User: The target is a TlpA family protein disulfide reductase from Flavobacterium.

Target sequence: MKKLALLSILFLFNLVSAQNNVDYEKTNILKVGDKLPMFSYINEKGESKNISEHKGKIILINFFATWCGPCIQEMPHLETEIWNVHKNDNFILMSFGREHKLEETNAFIAKKKFTFPIYPDEARAIYKLFATQFIPRNYLIDETGTITYTSIGFKQDDFEELKKRIEELKKNKTHIS

Starting minibinder: MSIKKRMLKILKENSKNKEQLGFVMQLIYDEILKSEEDRKIFKEFFQQYEDFDELFELVQAVE

This is the structural model for those sequences.
Amino acid sequence: MKKLALLSILFLFNLVSAQNNVDYEKTNILKVGDKLPMFSYINEKGESKNISEHKGKIILINFFATWCGPCIQEMPHLETEIWNVHKNDNFILMSFGREHKLEETNAFIAKKKFTFPIYPDEARAIYKLFATQFIPRNYLIDETGTITYTSIGFKQDDFEELKKRIEELKKNKTHIS
Amino acid sequence: MSIKKRMLKILKENSKNKEQLGFVMQLIYDEILKSEEDRKIFKEFFQQYEDFDELFELVQAVE
């Protein structure tokens, strides 16, 4: 914390003053239209898994951290309005704790009692495929592996759009098949 | 003054609303905190607040 005070107030002031001009889209590495890359992750049991196990599903990838206020505001809505609505369908929600170790994400699950998948991303190894900065983030992937919707931060309008987009993907599949 | 109170004062001085608070917290974590120990202290302190509205009010109340 002494380094915070030393480095500190002028640097933060400049960054905060720039906030209204931040082009959040430039922090996306993956964008709408891109294919979901293949990657490995560590599950809640400490086992190495590959995202390819979920090919053919609608996938919602979420990035959070336990200290991130907007992330914590979003997560009950992810549980009740997305996971509990869609978990028995051809759908998976996967939430990755940016810079969190397995023991940190497991302690978070035990405390918060969320039931959707929450996994570590200790070194930002997964996050860095998607983005350079800022959380929460959502990436909605259709059954072909294409990213169809993204969001940065937690805003009510963006969350309602996410819910609508999941329903649209499900409806198009059902109508076509 | 405790380290925790210093963090809250810096947040108050640089955050006029919840959107700025969330933004400034991310900048502190990403750009200012360089040691794993400092990041651990940050995580442990802020993850205890279950309600972002509660944290924002606490930050605004710091002297």
């Amino acid at each position: 914390m002494k380094k915070l005070a030393l480095l500190s107030i002028l640097f933060l002031f400049n960054l905060v003053s720039a906030q209204n001009n931040v082009d959040y889209e430039k922090t996306n590495i993956l964008k709408v239209g891109d294919k979901l890359p293949m990657f490995s992750y560590i599950n809640e049991k400490g086992e190495s898994k590959n995202i390819s196990e979920h090919k053919g599903k609608i996938i919602l990838i979420n990035f959070f951290a336990t200290w991130c206020g907007p992330c914590i505001q979003e997560m009950p809505h992810l549980e009740t309005e997305i996971w509990n609505v869609h978990k028995n369908d051809n759908f998976i929600l996967m939430s990755f704790g940016r810079e969190h170790k397995l023991e940190e994400t497991n302690a978070f699950i035990a405390k918060k009692k969320f039931t959707f998948p929450i996994y570590p991303d200790e070194a930002r190894a997964i996050y860095k495929l998607f983005a350079t900065q800022f959380i929460p983030r959502n990436y909605l992937i259709d059954e072909t592996g294409t990213i169809t919707y993204t969001s940065i931060g937690f805003k009510q309008d963006d969350f309602e759009e996410l819910k609508k987009r999941i329903e649209e993907l499900k409806k198009n599949k059902t109508h076509i098949s | 003054m405790s380290i925790k109170k210093r963090m809250l004062k810096i947040l108050k001085e640089n955050s006029k609303n919840k959107e700025q608070l969330g933004f400034v917290m991310q900048l502190i974590y990403d750009e200012i905190l360089k040691s794993e120990e400092d990041r651990k202290i940050f995580k442990e302190f802020f993850q205890q607040y279950e309600d972002f509205d509660e944290l924002f009010e606490l930050v605004q109340a710091v002297e």

Model: Every structure and outcome here comes from computation, not from measurement.

User: Taking the starting binder as the template, judge the F23Y mutant: does predicted binding drop?

Model: No, it holds steady. In binder helix 2, Tyr23 lies against the target's Gln19, Val22 and Phe134 just as Phe23 does, so the extra hydroxyl seems to add little. The template keeps Phe23.

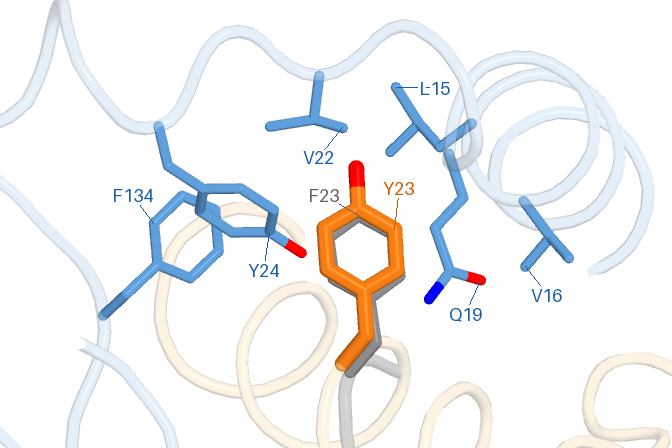
F23Y near the target's Gln19, Val22 and Phe134, with the old side chain gray, the new one orange and target residues blue. Dashes in these pictures mark polar contacts in a single prediction; the text follows the consensus of the predictions, so the two can differ.

User: If we introduce Q20H and D30Q, should we expect the binder to improve?

Model: No, expect a decline, so neither is kept. In helix 2, His20 leans more closely on the target's Gln19. Binder Asp30 forms salt bridges with the target's Arg98 and Arg124, whereas neutral Gln30 hydrogen-bonds to Arg124 and the Thr132 backbone. Losing the charge pairing is the likely cost, though neither replacement is tested alone.

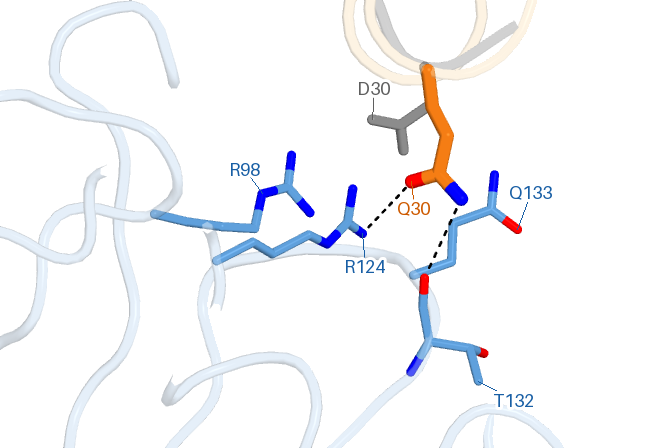
D30Q with the target's Arg98, Arg124, Thr132 and Gln133.

User: What happens to binding if we go with E19N and F46M?

Model: It is predicted to get much weaker, and the template stands. Binder position 19 only skims the target either way. In helix 3, Phe46 rests against the target's Trp67, which Met46 merely brushes. Binder Phe42 also leaves Trp67, and Gln47 loses the target's Thr66. I suspect the missing ring, but the pair cannot be separated.

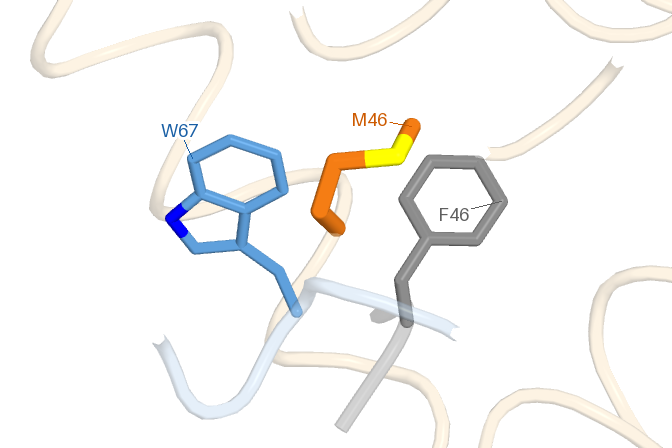
F46M beside the target's Trp67.

User: True or false: L27V strengthens binding.

Model: False; predicted binding is essentially unchanged. Val27, in helix 2, still reaches the target's Leu15, although binder Glu31 slips off the target's Phe11. A smaller hydrophobic group apparently suffices, but Leu27 stays.

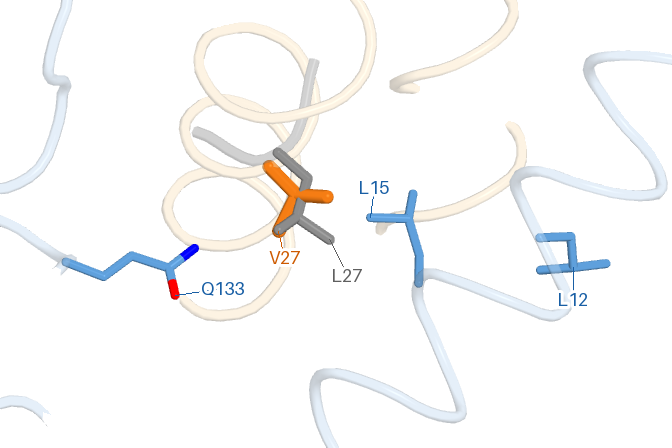
L27V with the target's Leu12, Leu15 and Gln133.

User: Judge Q48K: does binding drop?

Model: No, it holds steady in the prediction. Either side chain at this helix 3 position only grazes the target's Lys111. Binder Glu50 gains a salt bridge to that lysine without evident benefit, and Gln48 remains.

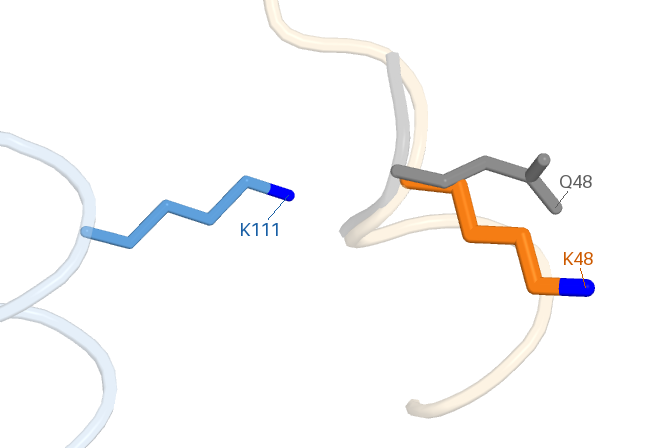
Q48K near the target's Lys111.

User: Should we expect an improvement from K43E?

Model: No, expect no meaningful change, so Lys43 stays. In helix 3, Glu43 keeps contact with the target's Trp67 but turns a salt bridge with its Glu104 into a meeting of like charges. The binder shifts and its Glu19 pairs with the target's Lys155, which may compensate.

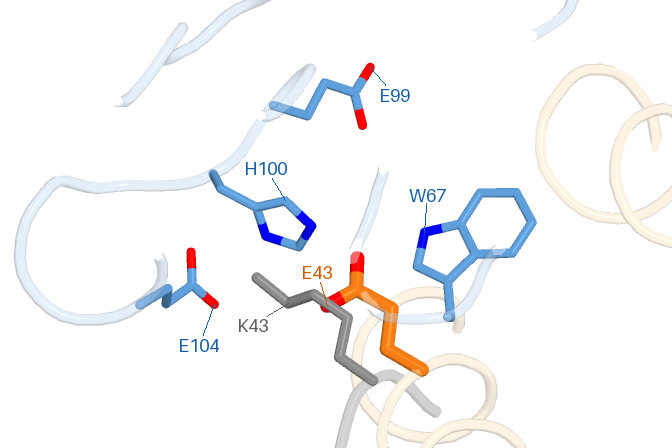
K43E among the target's Trp67, Glu99, His100 and Glu104.

User: What happens if we go with K40Q?

Model: Predicted binding improves, and this mutant becomes the template. Lys40, in helix 3, has no lasting partner, while Gln40 hydrogen-bonds to the target's Glu104. Binder Tyr29 and Lys43 also gain contacts with the target's Glu99. The shorter amide may simply reach Glu104 at a better angle.

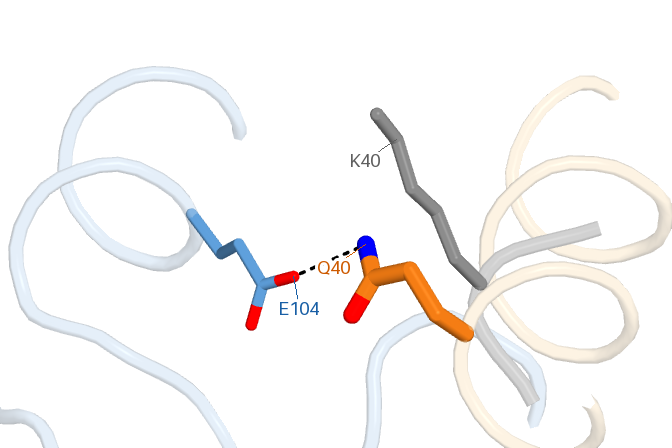
K40Q beside the target's Glu104.

User: True or false: F46Y strengthens binding.

Model: False; predicted binding gets far weaker, and Phe46 stays. Tyr46 hardly reaches the target's Trp67, binder Met25 loses that tryptophan, and the hydrogen bonds from binder Gln40 and Gln47 disappear. The site seems unable to accommodate a hydroxyl without disturbing the neighbours.

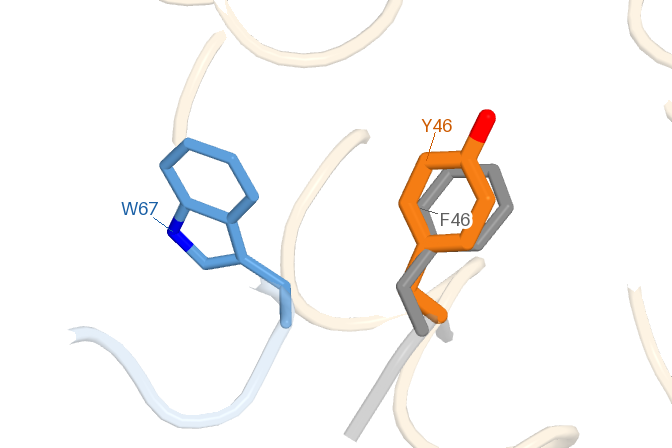
F46Y beside the target's Trp67.

User: Judge R6Y: does binding drop?

Model: No, the modelled binding holds steady. Arg6, in helix 1, has no regular target partner. Tyr6 finds the target's Leu6, but this hydrophobic contact seems to contribute little, and the replacement is left out.

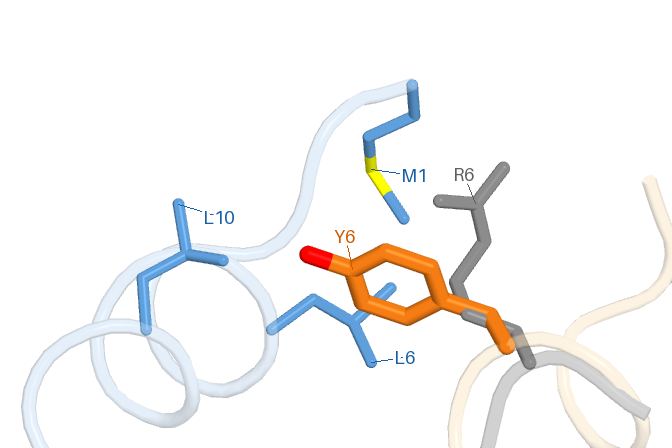
R6Y with the target's Met1, Leu6 and Leu10.

User: If we introduce M25R and D30S, should the binder improve?

Model: No, expect a steep decline, so both are discarded. In helix 2, Met25 lies against the target's Trp67 and Asp30 pairs with its Arg98 and Arg124. The mutant cannot be placed reliably on the target, so its contacts are unknown. Charging a hydrophobic position and removing the salt bridges could each do harm.

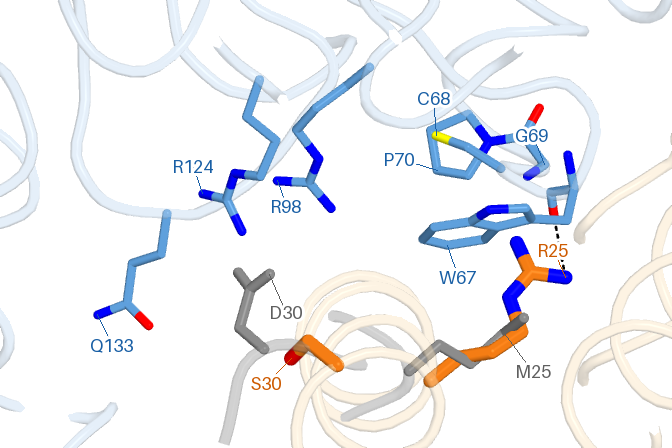
M25R and D30S with the target's Trp67, Pro70, Arg98 and Arg124.

User: What happens with F23S?

Model: Binding is predicted to get much weaker, so Phe23 is retained. Little Ser23 gives up the ring's contacts with the target's Gln19, Val22 and Phe134. Since tyrosine is tolerated, this patch probably needs a large, perhaps aromatic, side chain.

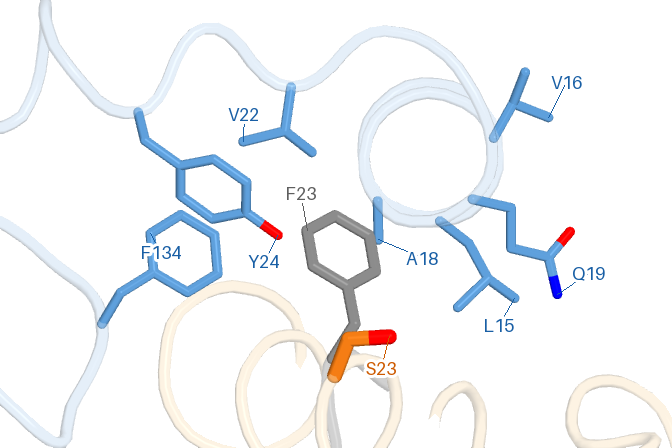
F23S with the target's Gln19, Val22, Tyr24 and Phe134.

User: True or false: Q20S with Q26T strengthens binding.

Model: False; computed binding gets weaker, and the template stands. Ser20 loses only a glancing contact. Binder Gln26, in helix 2, touches the target's Trp67, Phe134 and Ile135 and hydrogen-bonds to the Ile135 backbone. Thr26 keeps only Phe134, and the binder shifts. Threonine is probably too short, though Q20S may contribute.

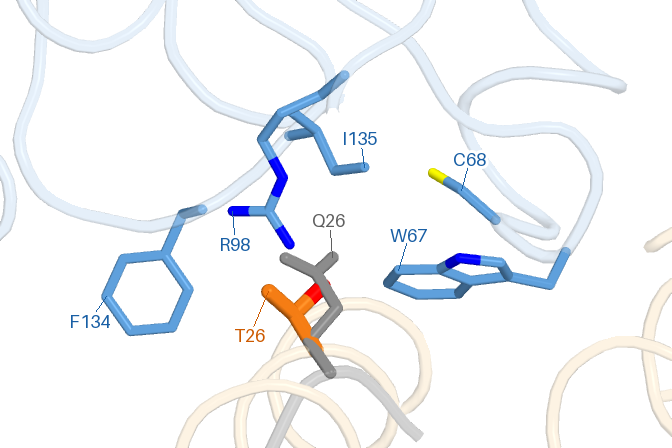
Q26T with the target's Trp67, Phe134 and Ile135.

User: Judge F46R with Q47L: does binding drop?

Model: Yes, it drops sharply in the prediction, and neither is adopted. Arg46 contacts the target's Trp67 and hydrogen-bonds to its backbone, but Leu47 cannot make Gln47's hydrogen bond to the target's Thr66. Binder Met25 also loses Trp67, and Gln40 its bond to the target's Glu104. Either replacement could be responsible.

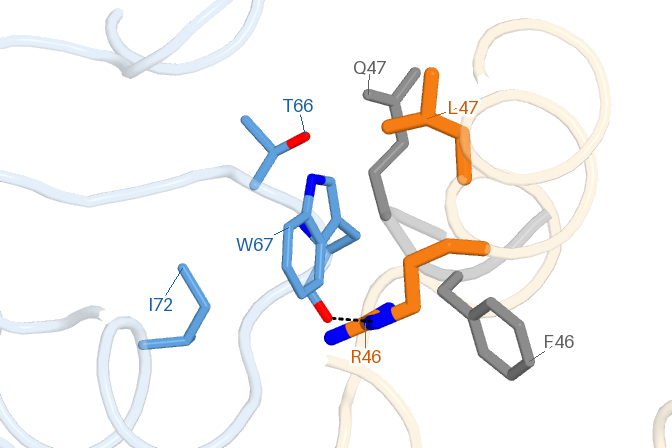
F46R and Q47L with the target's Thr66, Trp67 and Ile72.

User: If we introduce G22D, should we expect an improvement?

Model: Yes, improvement is expected, and Asp22 joins the template. Gly22, in helix 2, scarcely meets the target's Pro70, whereas Asp22 settles against it. No salt bridge appears, so the gain plausibly comes from filling a gap or steadying the helix.

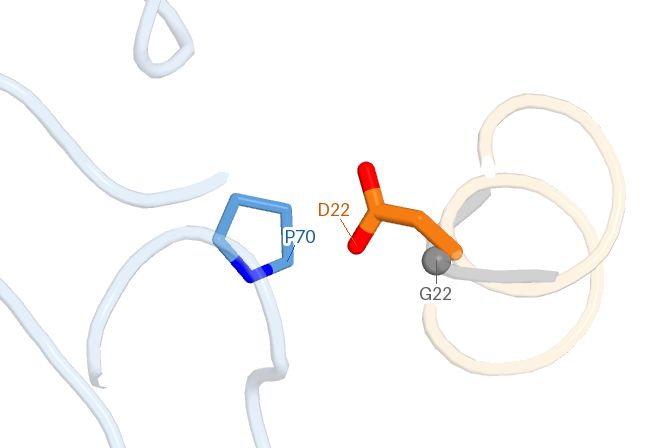
G22D beside the target's Pro70.

User: What happens if we go with N14D?

Model: Predicted binding gets weaker, so Asn14 stays. From helix 1, Asn14 lightly touches the target's Leu12, while Asp14 sits against its Phe13 and Val16. That is more contact, but a charge on a hydrophobic surface is probably costly.

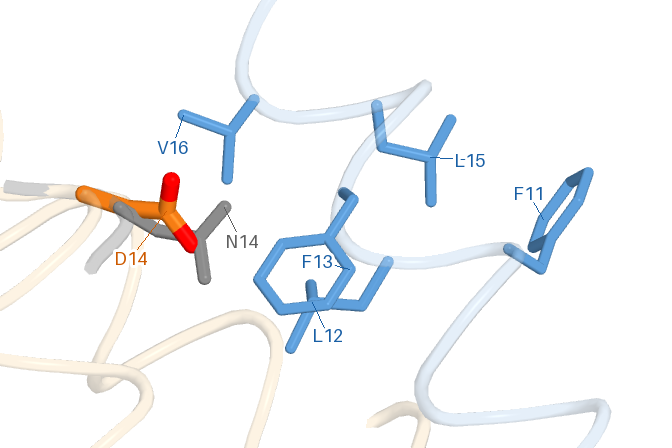
N14D with the target's Leu12, Phe13 and Val16.

User: True or false: E13D strengthens binding.

Model: False; predicted binding is essentially unchanged. Neither acid at this helix 1 position holds on to the target, so shortening it seems immaterial. Glu13 remains.

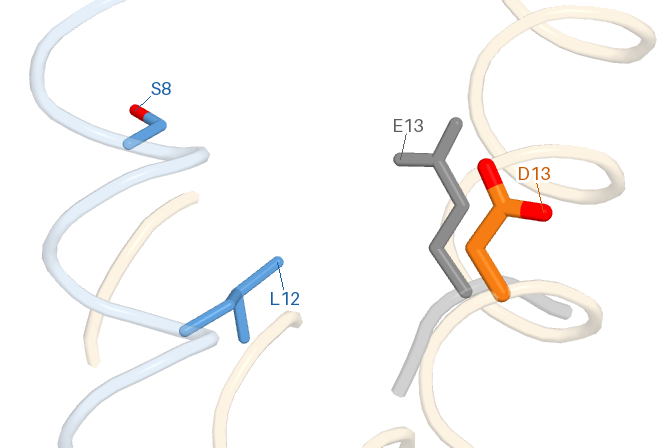
E13D with the target's Ser8 and Leu12.

User: Judge R39K with Q47S: does binding drop?

Model: No, it is predicted to climb, and both enter the template. In helix 3, Lys39 preserves the salt bridge to the target's Glu99 without Arg39's closeness to the target's positive Arg124. Ser47 keeps Gln47's hydrogen bond to the target's Thr66. Less repulsion may help, although binder Glu36 now approaches the like-charged Glu99, and neither replacement can be credited alone.

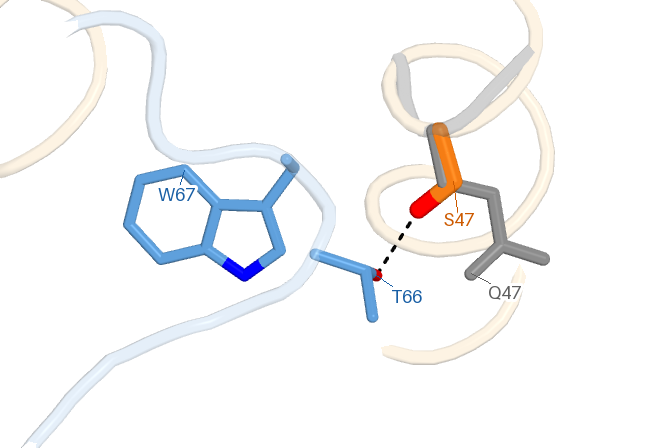
Q47S with the target's Thr66 and Trp67.

User: Should we expect F46H to improve the binder?

Model: No, expect a decline, so Phe46 is kept. In this template Phe46 only grazes the target's Thr66 and Trp67. His46 makes fuller contact with Trp67, yet binder Ser47 loses Thr66. Every mutant altering position 46 loses that neighbouring hydrogen bond, suggesting that phenylalanine helps position helix 3.

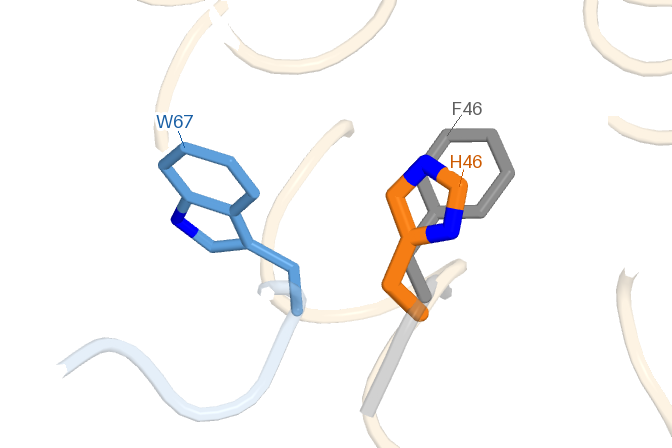
F46H beside the target's Trp67.

User: What happens with E57K?

Model: Nothing really; predicted binding is roughly unchanged. Position 57, in helix 4, has no consistent target contact with either charge, so Glu57 stays.

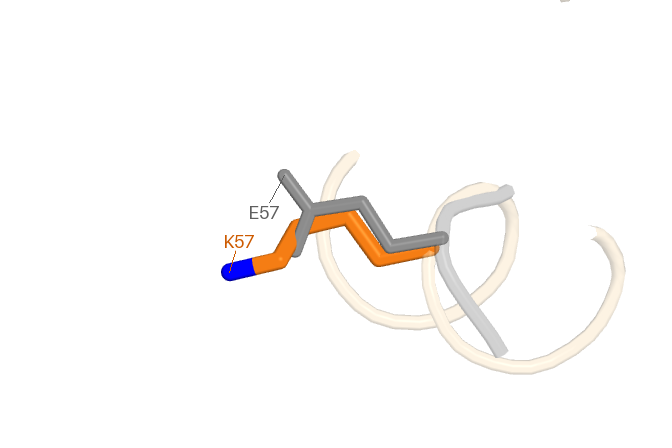
E57K, with no target residue near enough to be drawn.

User: Which design comes out best overall?

Model: The one carrying G22D, R39K, K40Q and Q47S. It is predicted to bind far better than the starting binder, with a confidently modelled interface.

Final sequence: MSIKKRMLKILKENSKNKEQLDFVMQLIYDEILKSEEDKQIFKEFFSQYEDFDELFELVQAVE

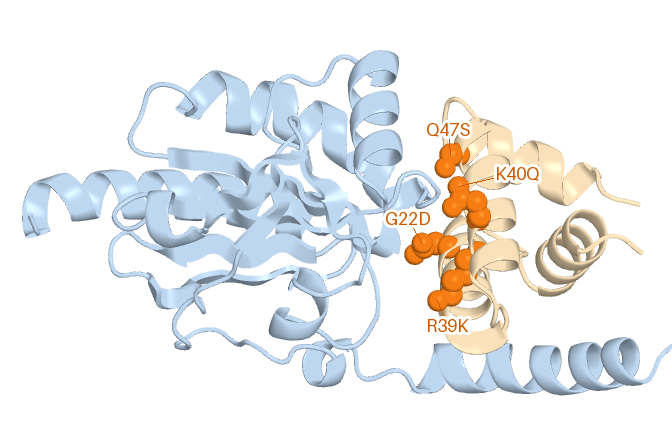
The final complex, with the target pale blue, the binder pale orange and side chains that differ from the start as orange spheres.

User: What does this target want from a binder?

Model: The predictions favor surrounding the target's Trp67 with binder Met25, Gln26, Tyr29, Phe42 and Lys43, with phenylalanine nearby at 46. Binder position 23 needs a large ring against the target's Val22 and Phe134, and aspartate beats glycine at 22, beside the target's Pro70. Leucine or valine serves at 27.

Among polar contacts, they favor binder Asp30 facing the target's Arg98 and Arg124, Gln26 reaching the Ile135 backbone, Lys39 paired with Glu99, Gln40 bonding to Glu104, and a hydrogen-bonding residue at 47 for Thr66. Support for binder positions 25, 26, 30, 39 and 47 comes from contacts and paired replacements, so it is less certain.

They argue against shrinking binder Phe23, replacing Phe46, neutralizing Asp30 or putting an acid at 14 against the target's hydrophobic helix. The replacements tried at binder positions 6, 13, 43, 48 and 57 make little predicted difference.